Side chains at a nanobody's interface with a methyltransferase DNA-binding domain protein

The nanobody covers a surface formed by a helix near the target's N-terminus, a loop bearing a lysine and a tyrosine, and an acidic helical stretch near the C-terminus. The target is a methylated-DNA-[protein]-cysteine S-methyltransferase DNA binding domain-containing protein. Every structure here, like every gain, loss or tie, is computed rather than measured.

Target sequence: MKPFTEKVLAIIQKIPEGSVSTYGQVARLAGNRRAARQVSRILHAMSDKYSLPWHRVVNRNGEIVLSGEERAHLQQLKLEAEGMTVIHGKVSLNTYQIQDEVVLSSLSDEEGWLDDV

Starting nanobody: EVQLVESGGGLVQPGGSLRLSCAASGFIFIIYWMSWVRQAPGKGLEWIGRINTGGSTDYNPSLKSLVTISRDNSKNTLYLQMNSLRAEDTATYYCAKEELGADYDIPGIDALDYWGQGTTVTVSS

Predicted starting complex, target first:
Amino acid sequence: MKPFTEKVLAIIQKIPEGSVSTYGQVARLAGNRRAARQVSRILHAMSDKYSLPWHRVVNRNGEIVLSGEERAHLQQLKLEAEGMTVIHGKVSLNTYQIQDEVVLSSLSDEEGWLDDV
Amino acid sequence: EVQLVESGGGLVQPGGSLRLSCAASGFIFIIYWMSWVRQAPGKGLEWIGRINTGGSTDYNPSLKSLVTISRDNSKNTLYLQMNSLRAEDTATYYCAKEELGADYDIPGIDALDYWGQGTTVTVSS
């Protein structure tokens, strides 16, 4: 069984440009649907070292909800640079949220995602 | 199981170039920092450099002009390009995986949890 943190990192790395996921979706795909706050903590602690596309993770309403005005502005700029429309600090999840199957298919093709050794 | 398999070693003349490959399996390659390390005959381990998940590199200053590390995440493969090789570059070259969550400001071998068996490079006229 891969640790939750390893799975969270892998899922976030596979969110493609122009798409978003939610903290809850990442937590669920990583095996603990109740752990959205832990996903947020992982992003805070590990995004810089692991070059995570943290800007592609939004809350369940599609909102940019980051502490600090500078980080919220930067997230909006990064999303817009990828061609996404941000209105009143929100992106449309209907338009931009990545489907579970796309992420899981991409990860199941990676060596070791399903390997429990 | 984690497997790292180096290849591309062999005999090369001084001044020559060589590219080593490391095939990775048994772990999610794309989320790990990777390193190259070498060991000359009768000597200790020498860290060559590392590459992060996004492709940025950090090198041992004494080797920086001689080496380039790259990775291909679609092929789960790490590369070491070596140029202008000299007799003192004769060594066994190892691919290694960094432990997840290791302190990213400490370059070297202490954070490396899995190592390949190595590939031998001999630089001789």

Numbering is sequential along each chain. Each candidate is made from and compared with the current lead, initially the starting nanobody.

Problem: What does adding a hydroxyl in the binder's CDR1 loop, F27Y, do?

Solution: The candidate comes out ahead in the prediction and becomes the current lead. Either ring only grazes the target around Glu111. The benefit may be indirect, since binder Asn52 gains hydrogen bonds to the target's Ser51 and Lys49 backbone.

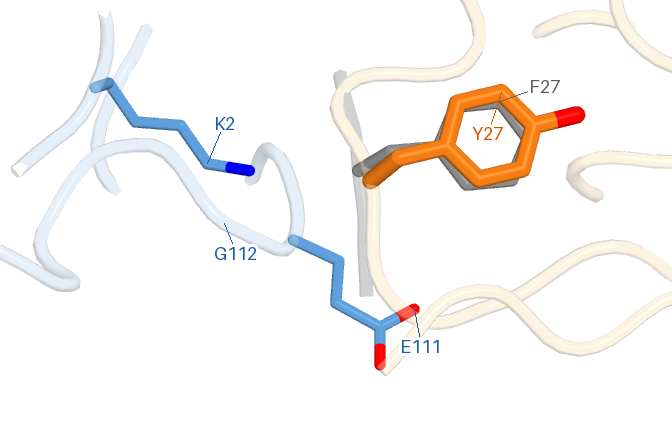
F27Y near target Lys2, Glu111 and Gly112, with the old side chain gray, the new one orange and target residues blue. Here and below, any dashes link polar atoms that lie close in one sampled model; the description keeps to bonds found in a majority of the models.

Problem: How does an aromatic ring fare further along CDR1, with I30F?

Solution: It is predicted to stabilize the complex and is kept. Isoleucine rests against target Lys14 and Glu110. Phenylalanine retains these and reaches Ala10, Gln13 and Leu107, suggesting that its broad face better fills the space between the helices.

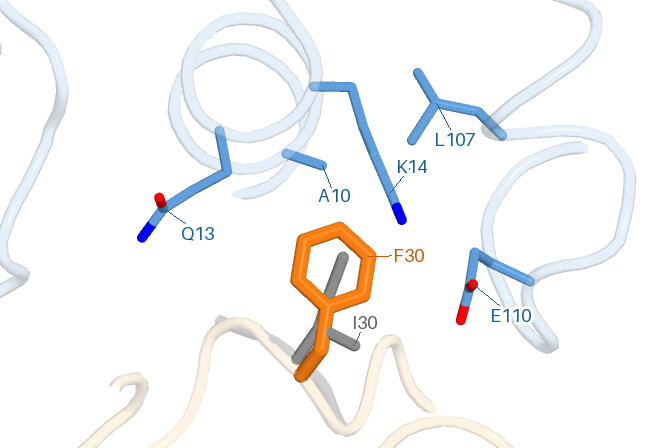
I30F with target Ala10, Gln13, Lys14, Leu107 and Glu110.

Problem: What follows from G26N, Y27T and I28N in CDR1, with A102V in CDR3?

Solution: The candidate greatly underperforms in silico and is dropped. Binder position 26 loses its backbone hydrogen bond to target Glu111. Asn28 hydrogen-bonds to target Glu6 but gives up isoleucine's packing against Gly112 and Trp113, while the binder's Val102 meets target Ala45 and Met46. Lost nonpolar contact in CDR1 may matter, but no substitution can be blamed alone.

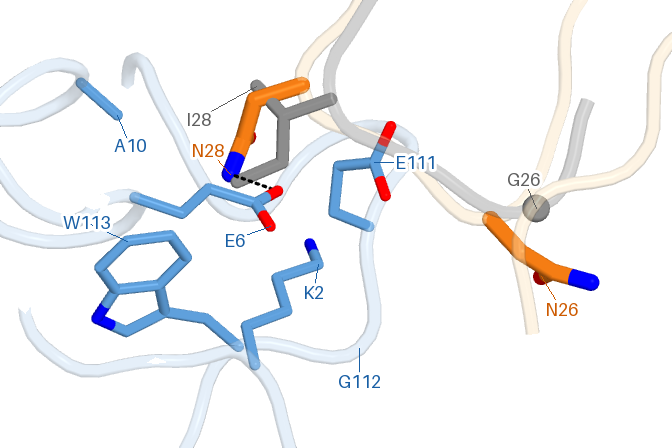
I28N and G26N with target Lys2, Glu6, Ala10, Glu111 and Trp113.

Problem: What happens when I31W enlarges a CDR1 side chain?

Solution: It is predicted to be very harmful, so the current lead stands. Ile31 lies against Glu6, Leu9 and Ala10 on the target's N-terminal helix. With tryptophan, no reliable binding arrangement emerges, plausibly because the ring is too bulky.

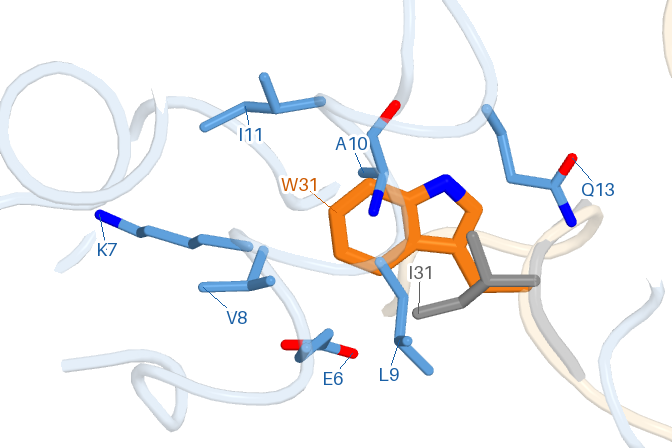
I31W laid onto the earlier design's pose, beside target Glu6, Leu9, Ala10 and Gln13.

Problem: What does trimming a CDR1 ring to a methyl group, W33A, do?

Solution: The candidate comes out far behind in the prediction and is set aside. Trp33 covers target Lys49 and Tyr50 and hydrogen-bonds to the Lys49 backbone. Alanine has neither a broad face nor a side-chain donor, which may be why this variant cannot be placed with confidence.

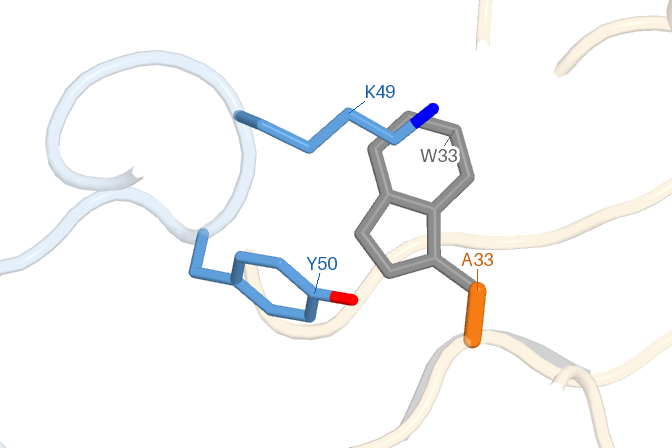
W33A with target Lys49 and Tyr50.

Problem: How does G26T, at the start of CDR1, compare?

Solution: It underperforms in silico, and glycine stays. The Gly26 backbone hydrogen-bonds to target Glu111, whereas threonine makes no lasting contact. Binder Tyr27 takes over from Ile28 against target Trp113, hinting at an unfavorable shift of the loop.

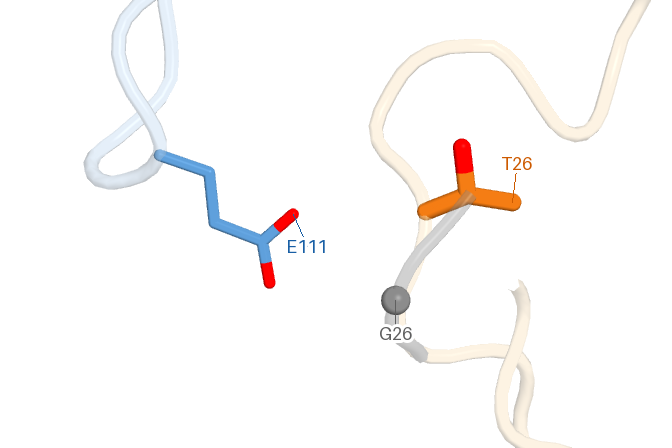
G26T beside target Glu111.

Problem: What is the effect of a flexible, unbranched side chain in CDR1, I31M?

Solution: It is predicted to destabilize the complex severely and is not kept. Methionine retains target Leu9 and Ala10 but exchanges Glu6 for Gln13, and binder Trp33 loses its hydrogen bond to target Lys49. The longer chain may disturb how CDR1 sits.

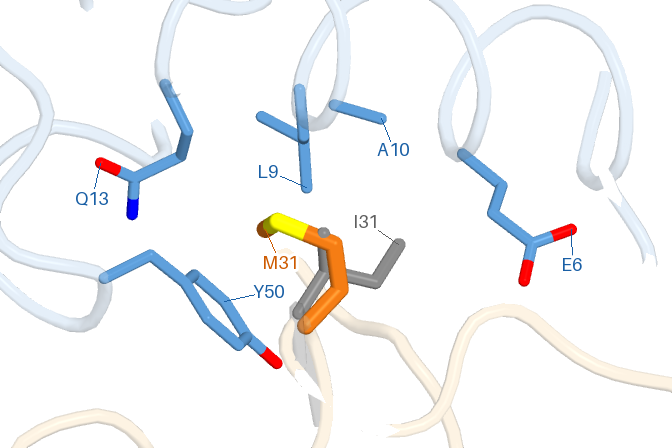
I31M with target Glu6, Leu9, Ala10, Gln13 and Tyr50.

Problem: What if a polar amide replaces a CDR1 ring, as in F30Q?

Solution: The candidate falls far behind in the prediction, so Phe30 remains. The ring spans target Ala10, Gln13, Lys14, Leu107 and Glu110, while the glutamine variant has no dependable modelled position. Even charged side chains have nonpolar stems, which probably suit a ring better than an amide.

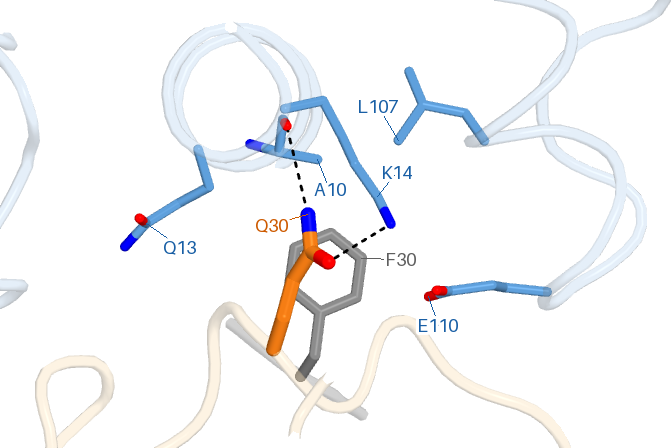
F30Q with target Ala10, Gln13, Lys14, Leu107 and Glu110.

Problem: How does CDR3 respond to L100F?

Solution: The substitution is predicted to be very harmful and is discarded. Both residues touch target Thr5, Glu6, Leu9, Met46 and Tyr50. However, binder Ile28 loses its packing against target Glu6 and Ala10, as does binder Tyr32 against Glu6. The larger ring may prop CDR1 away from the helix.

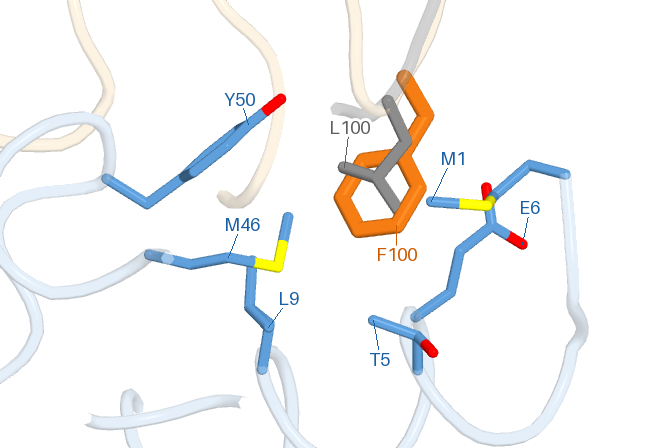
L100F with target Thr5, Glu6, Leu9, Met46 and Tyr50.

Problem: What comes of Y27F and I31V in CDR1, together with D103N and P107I in CDR3?

Solution: This candidate outperforms the current lead in silico, and all four substitutions carry forward. Val31 keeps target Leu9 and Ala10 but releases Glu6. The binder's Phe27 remains marginal, its Asn103 brushes target Lys49, and its position 107 has no persistent contact before or after. These contacts do not explain the gain or single out a substitution.

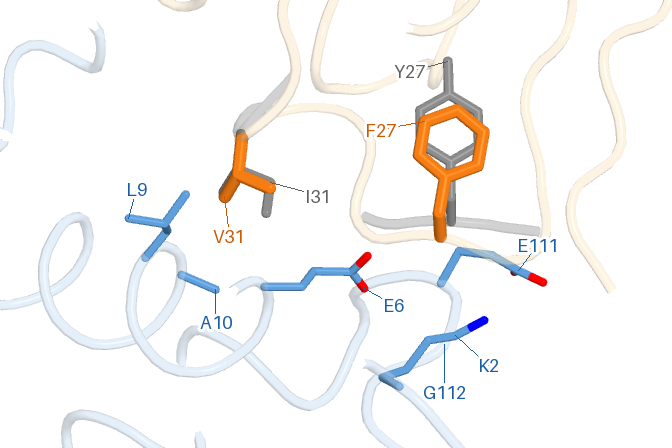
I31V and Y27F with target Lys2, Glu6, Leu9, Ala10 and Glu111.

Problem: How do I28F, Y32K and W33D in CDR1 fare alongside E99V in CDR3?

Solution: Together they are predicted to destabilize the complex greatly, and none is kept. In the current lead, Ile28 and Tyr32 both engage target Glu6, Trp33 covers target Lys49 and Tyr50, and Glu99 skims that tyrosine. The variant yields no trustworthy pose. Trading aromatic rings for charges is a plausible cause, though the effects cannot be separated.

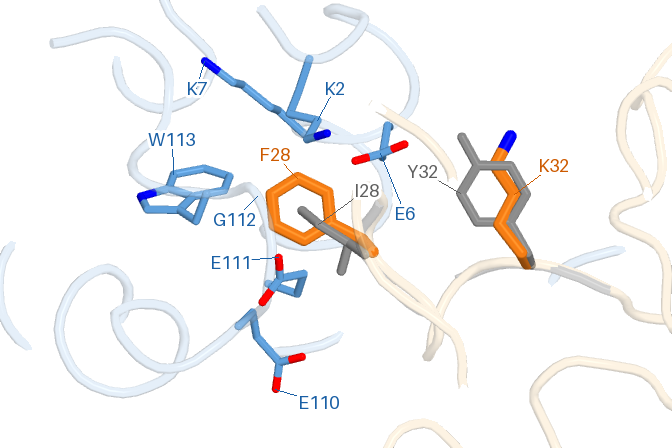
I28F and Y32K laid onto the earlier design's pose, near target Lys2, Glu6, Glu110 and Trp113.

Problem: What does the CDR1 substitution I28Y do alone?

Solution: It is predicted to be helpful and joins the current lead. Tyrosine keeps isoleucine's contacts with target Glu6, Ala10 and Glu110, including the backbone hydrogen bond to Glu6. It leaves Trp113 but reaches Lys2, Lys7, Leu107 and Glu111, hydrogen-bonding to the last. A ring with a polar tip seems to suit this charged junction, although nearby binder residues shed some contacts.

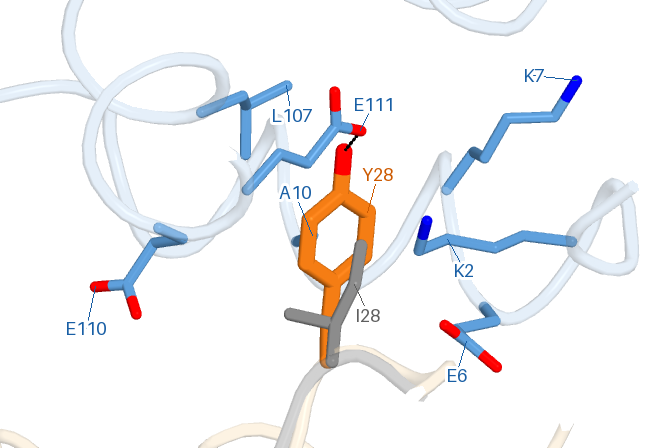
I28Y with target Lys2, Glu6, Lys7, Ala10, Leu107, Glu110 and Glu111.

Problem: What results from Y28F, F30Y and V31I in CDR1, plus A102E in CDR3?

Solution: The candidate comes out far behind in the prediction and is dropped. Phe28 regains target Trp113 but loses Lys7, Leu107, Glu110 and the Glu111 hydrogen bond. The binder's Tyr30 bonds to the target's Ala10 backbone, its Ile31 regains target Glu6, and its Glu102 forms a salt bridge with target Arg41. New polar contacts thus guarantee nothing, though the responsible substitution is unclear.

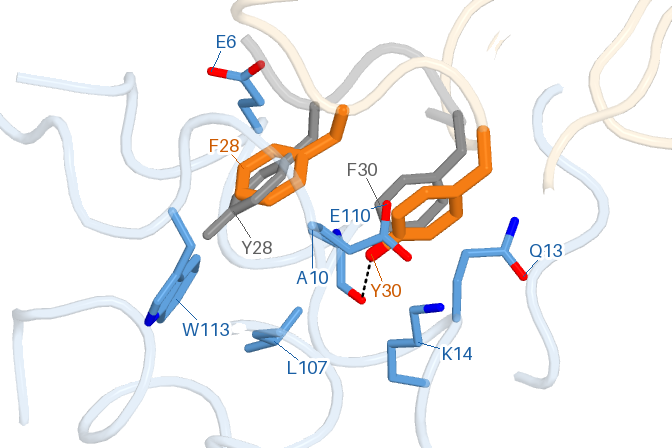
Y28F and F30Y with target Glu6, Ala10, Gln13, Lys14, Glu110 and Trp113.

Problem: What happens when W33D alone puts a negative charge in CDR1?

Solution: It underperforms by a wide margin in silico, and Trp33 stays. Aspartate hardly reaches target Lys49 and Tyr50, which tryptophan covers. The salt bridge from binder Glu98 to target Lys49 also disappears, as does binder Tyr28's hold on target Glu111. An opposite charge apparently cannot replace a ring lying along this lysine.

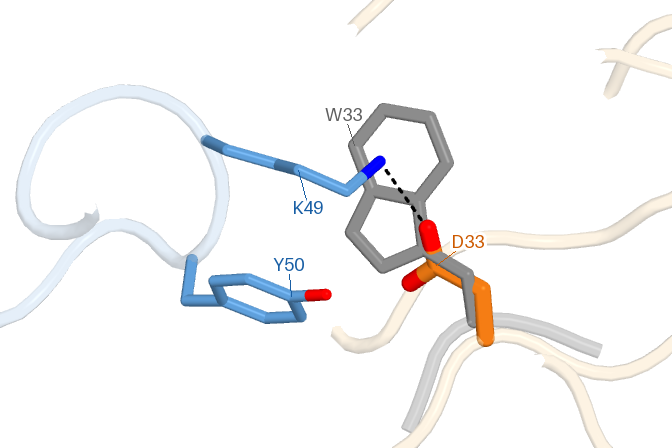
W33D with target Lys49 and Tyr50.

Problem: How does V31L, which adds one carbon in CDR1, turn out?

Solution: It is predicted to be very harmful, so valine is retained. Leucine adds target Glu6 and Gln13 to valine's Leu9 and Ala10, so lost contact is not the explanation. Taken with methionine and tryptophan, it suggests that this position prefers a compact side chain branched next to the backbone.

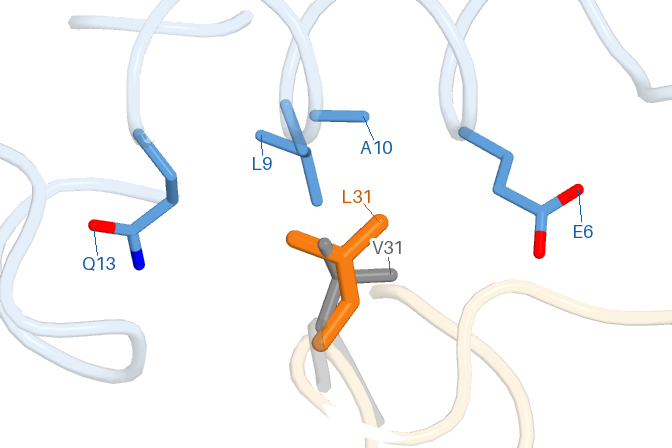
V31L with target Glu6, Leu9, Ala10 and Gln13.

Problem: What does G101N do in CDR3?

Solution: It is predicted to be harmless but brings no clear gain, leaving the current lead unchanged. Asparagine preserves glycine's backbone hydrogen bond to target Tyr50. Binder positions 101 and 103 gain backbone bonds to target Lys49 while Ala102 loses its own, so the changes may roughly cancel.

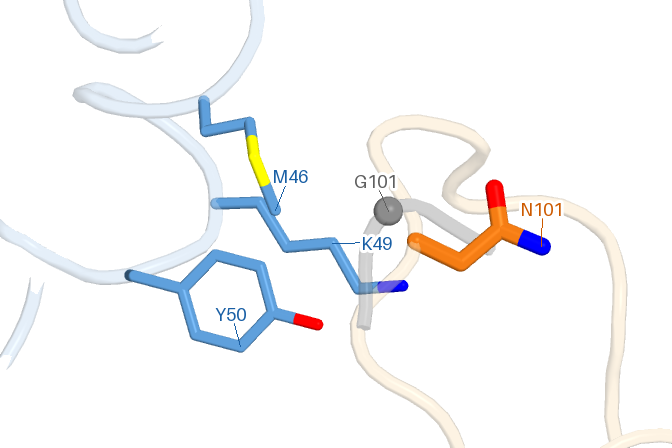
G101N with target Met46, Lys49 and Tyr50.

Problem: What about a nonpolar side chain at the start of CDR1, G26L?

Solution: The candidate comes out about level in the prediction and is not adopted. Gly26 now only grazes target Lys2, and leucine adds just a glancing touch on Leu114. Unlike the earlier threonine, it has no hydrogen bond to target Glu111 to lose, which may explain the tolerance.

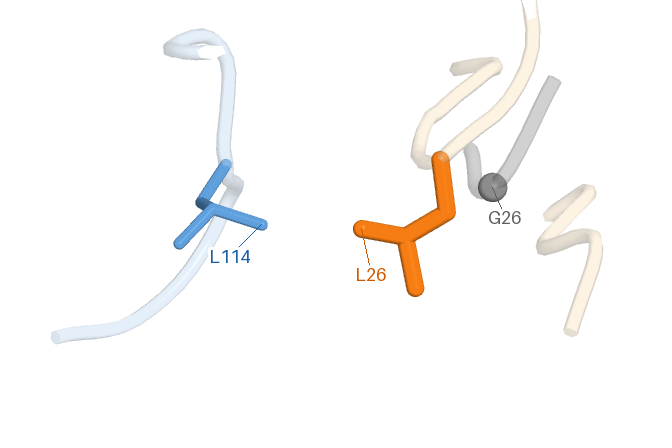
G26L beside target Leu114.

The best design overall is the candidate that adds I28Y. It differs from the start by I28Y, I30F, I31V, D103N and P107I, comes out far ahead of it in the prediction, and has a confidently modelled interface.

Final nanobody: EVQLVESGGGLVQPGGSLRLSCAASGFYFFVYWMSWVRQAPGKGLEWIGRINTGGSTDYNPSLKSLVTISRDNSKNTLYLQMNSLRAEDTATYYCAKEELGANYDIIGIDALDYWGQGTTVTVSS

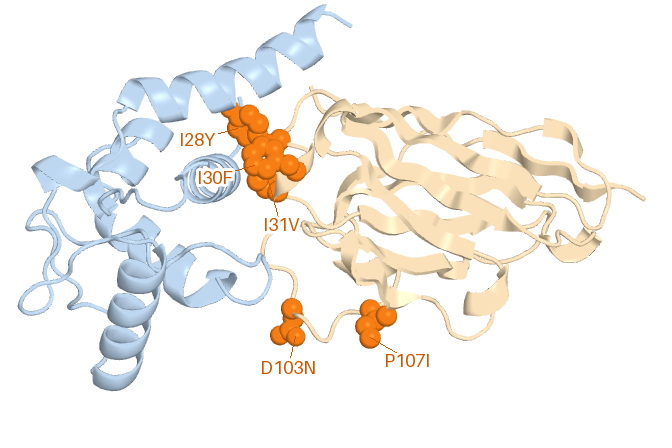
The whole final complex, with the target pale blue, the binder pale orange and side chains that differ from the start as orange spheres.

Against the target's helices, the predictions favor a binder with tyrosine at 28 and phenylalanine at 30, bridging the N-terminal helix and the acidic stretch. Position 31 does best with valine or isoleucine over target Leu9 and Ala10. Binder Tyr32 hydrogen-bonds to target Glu6, and leucine at binder position 100 links that helix to target Tyr50.

At the target's Lys49 and Tyr50 loop, the predictions favor tryptophan at binder position 33, accompanied by the binder's Glu98 salt bridge, Tyr104 packing and backbone hydrogen bonds from positions 101 and 102. They argue against alanine or aspartate at 33, glutamine at 30, leucine, methionine or tryptophan at 31, phenylalanine at 100 and, less strongly, threonine at 26.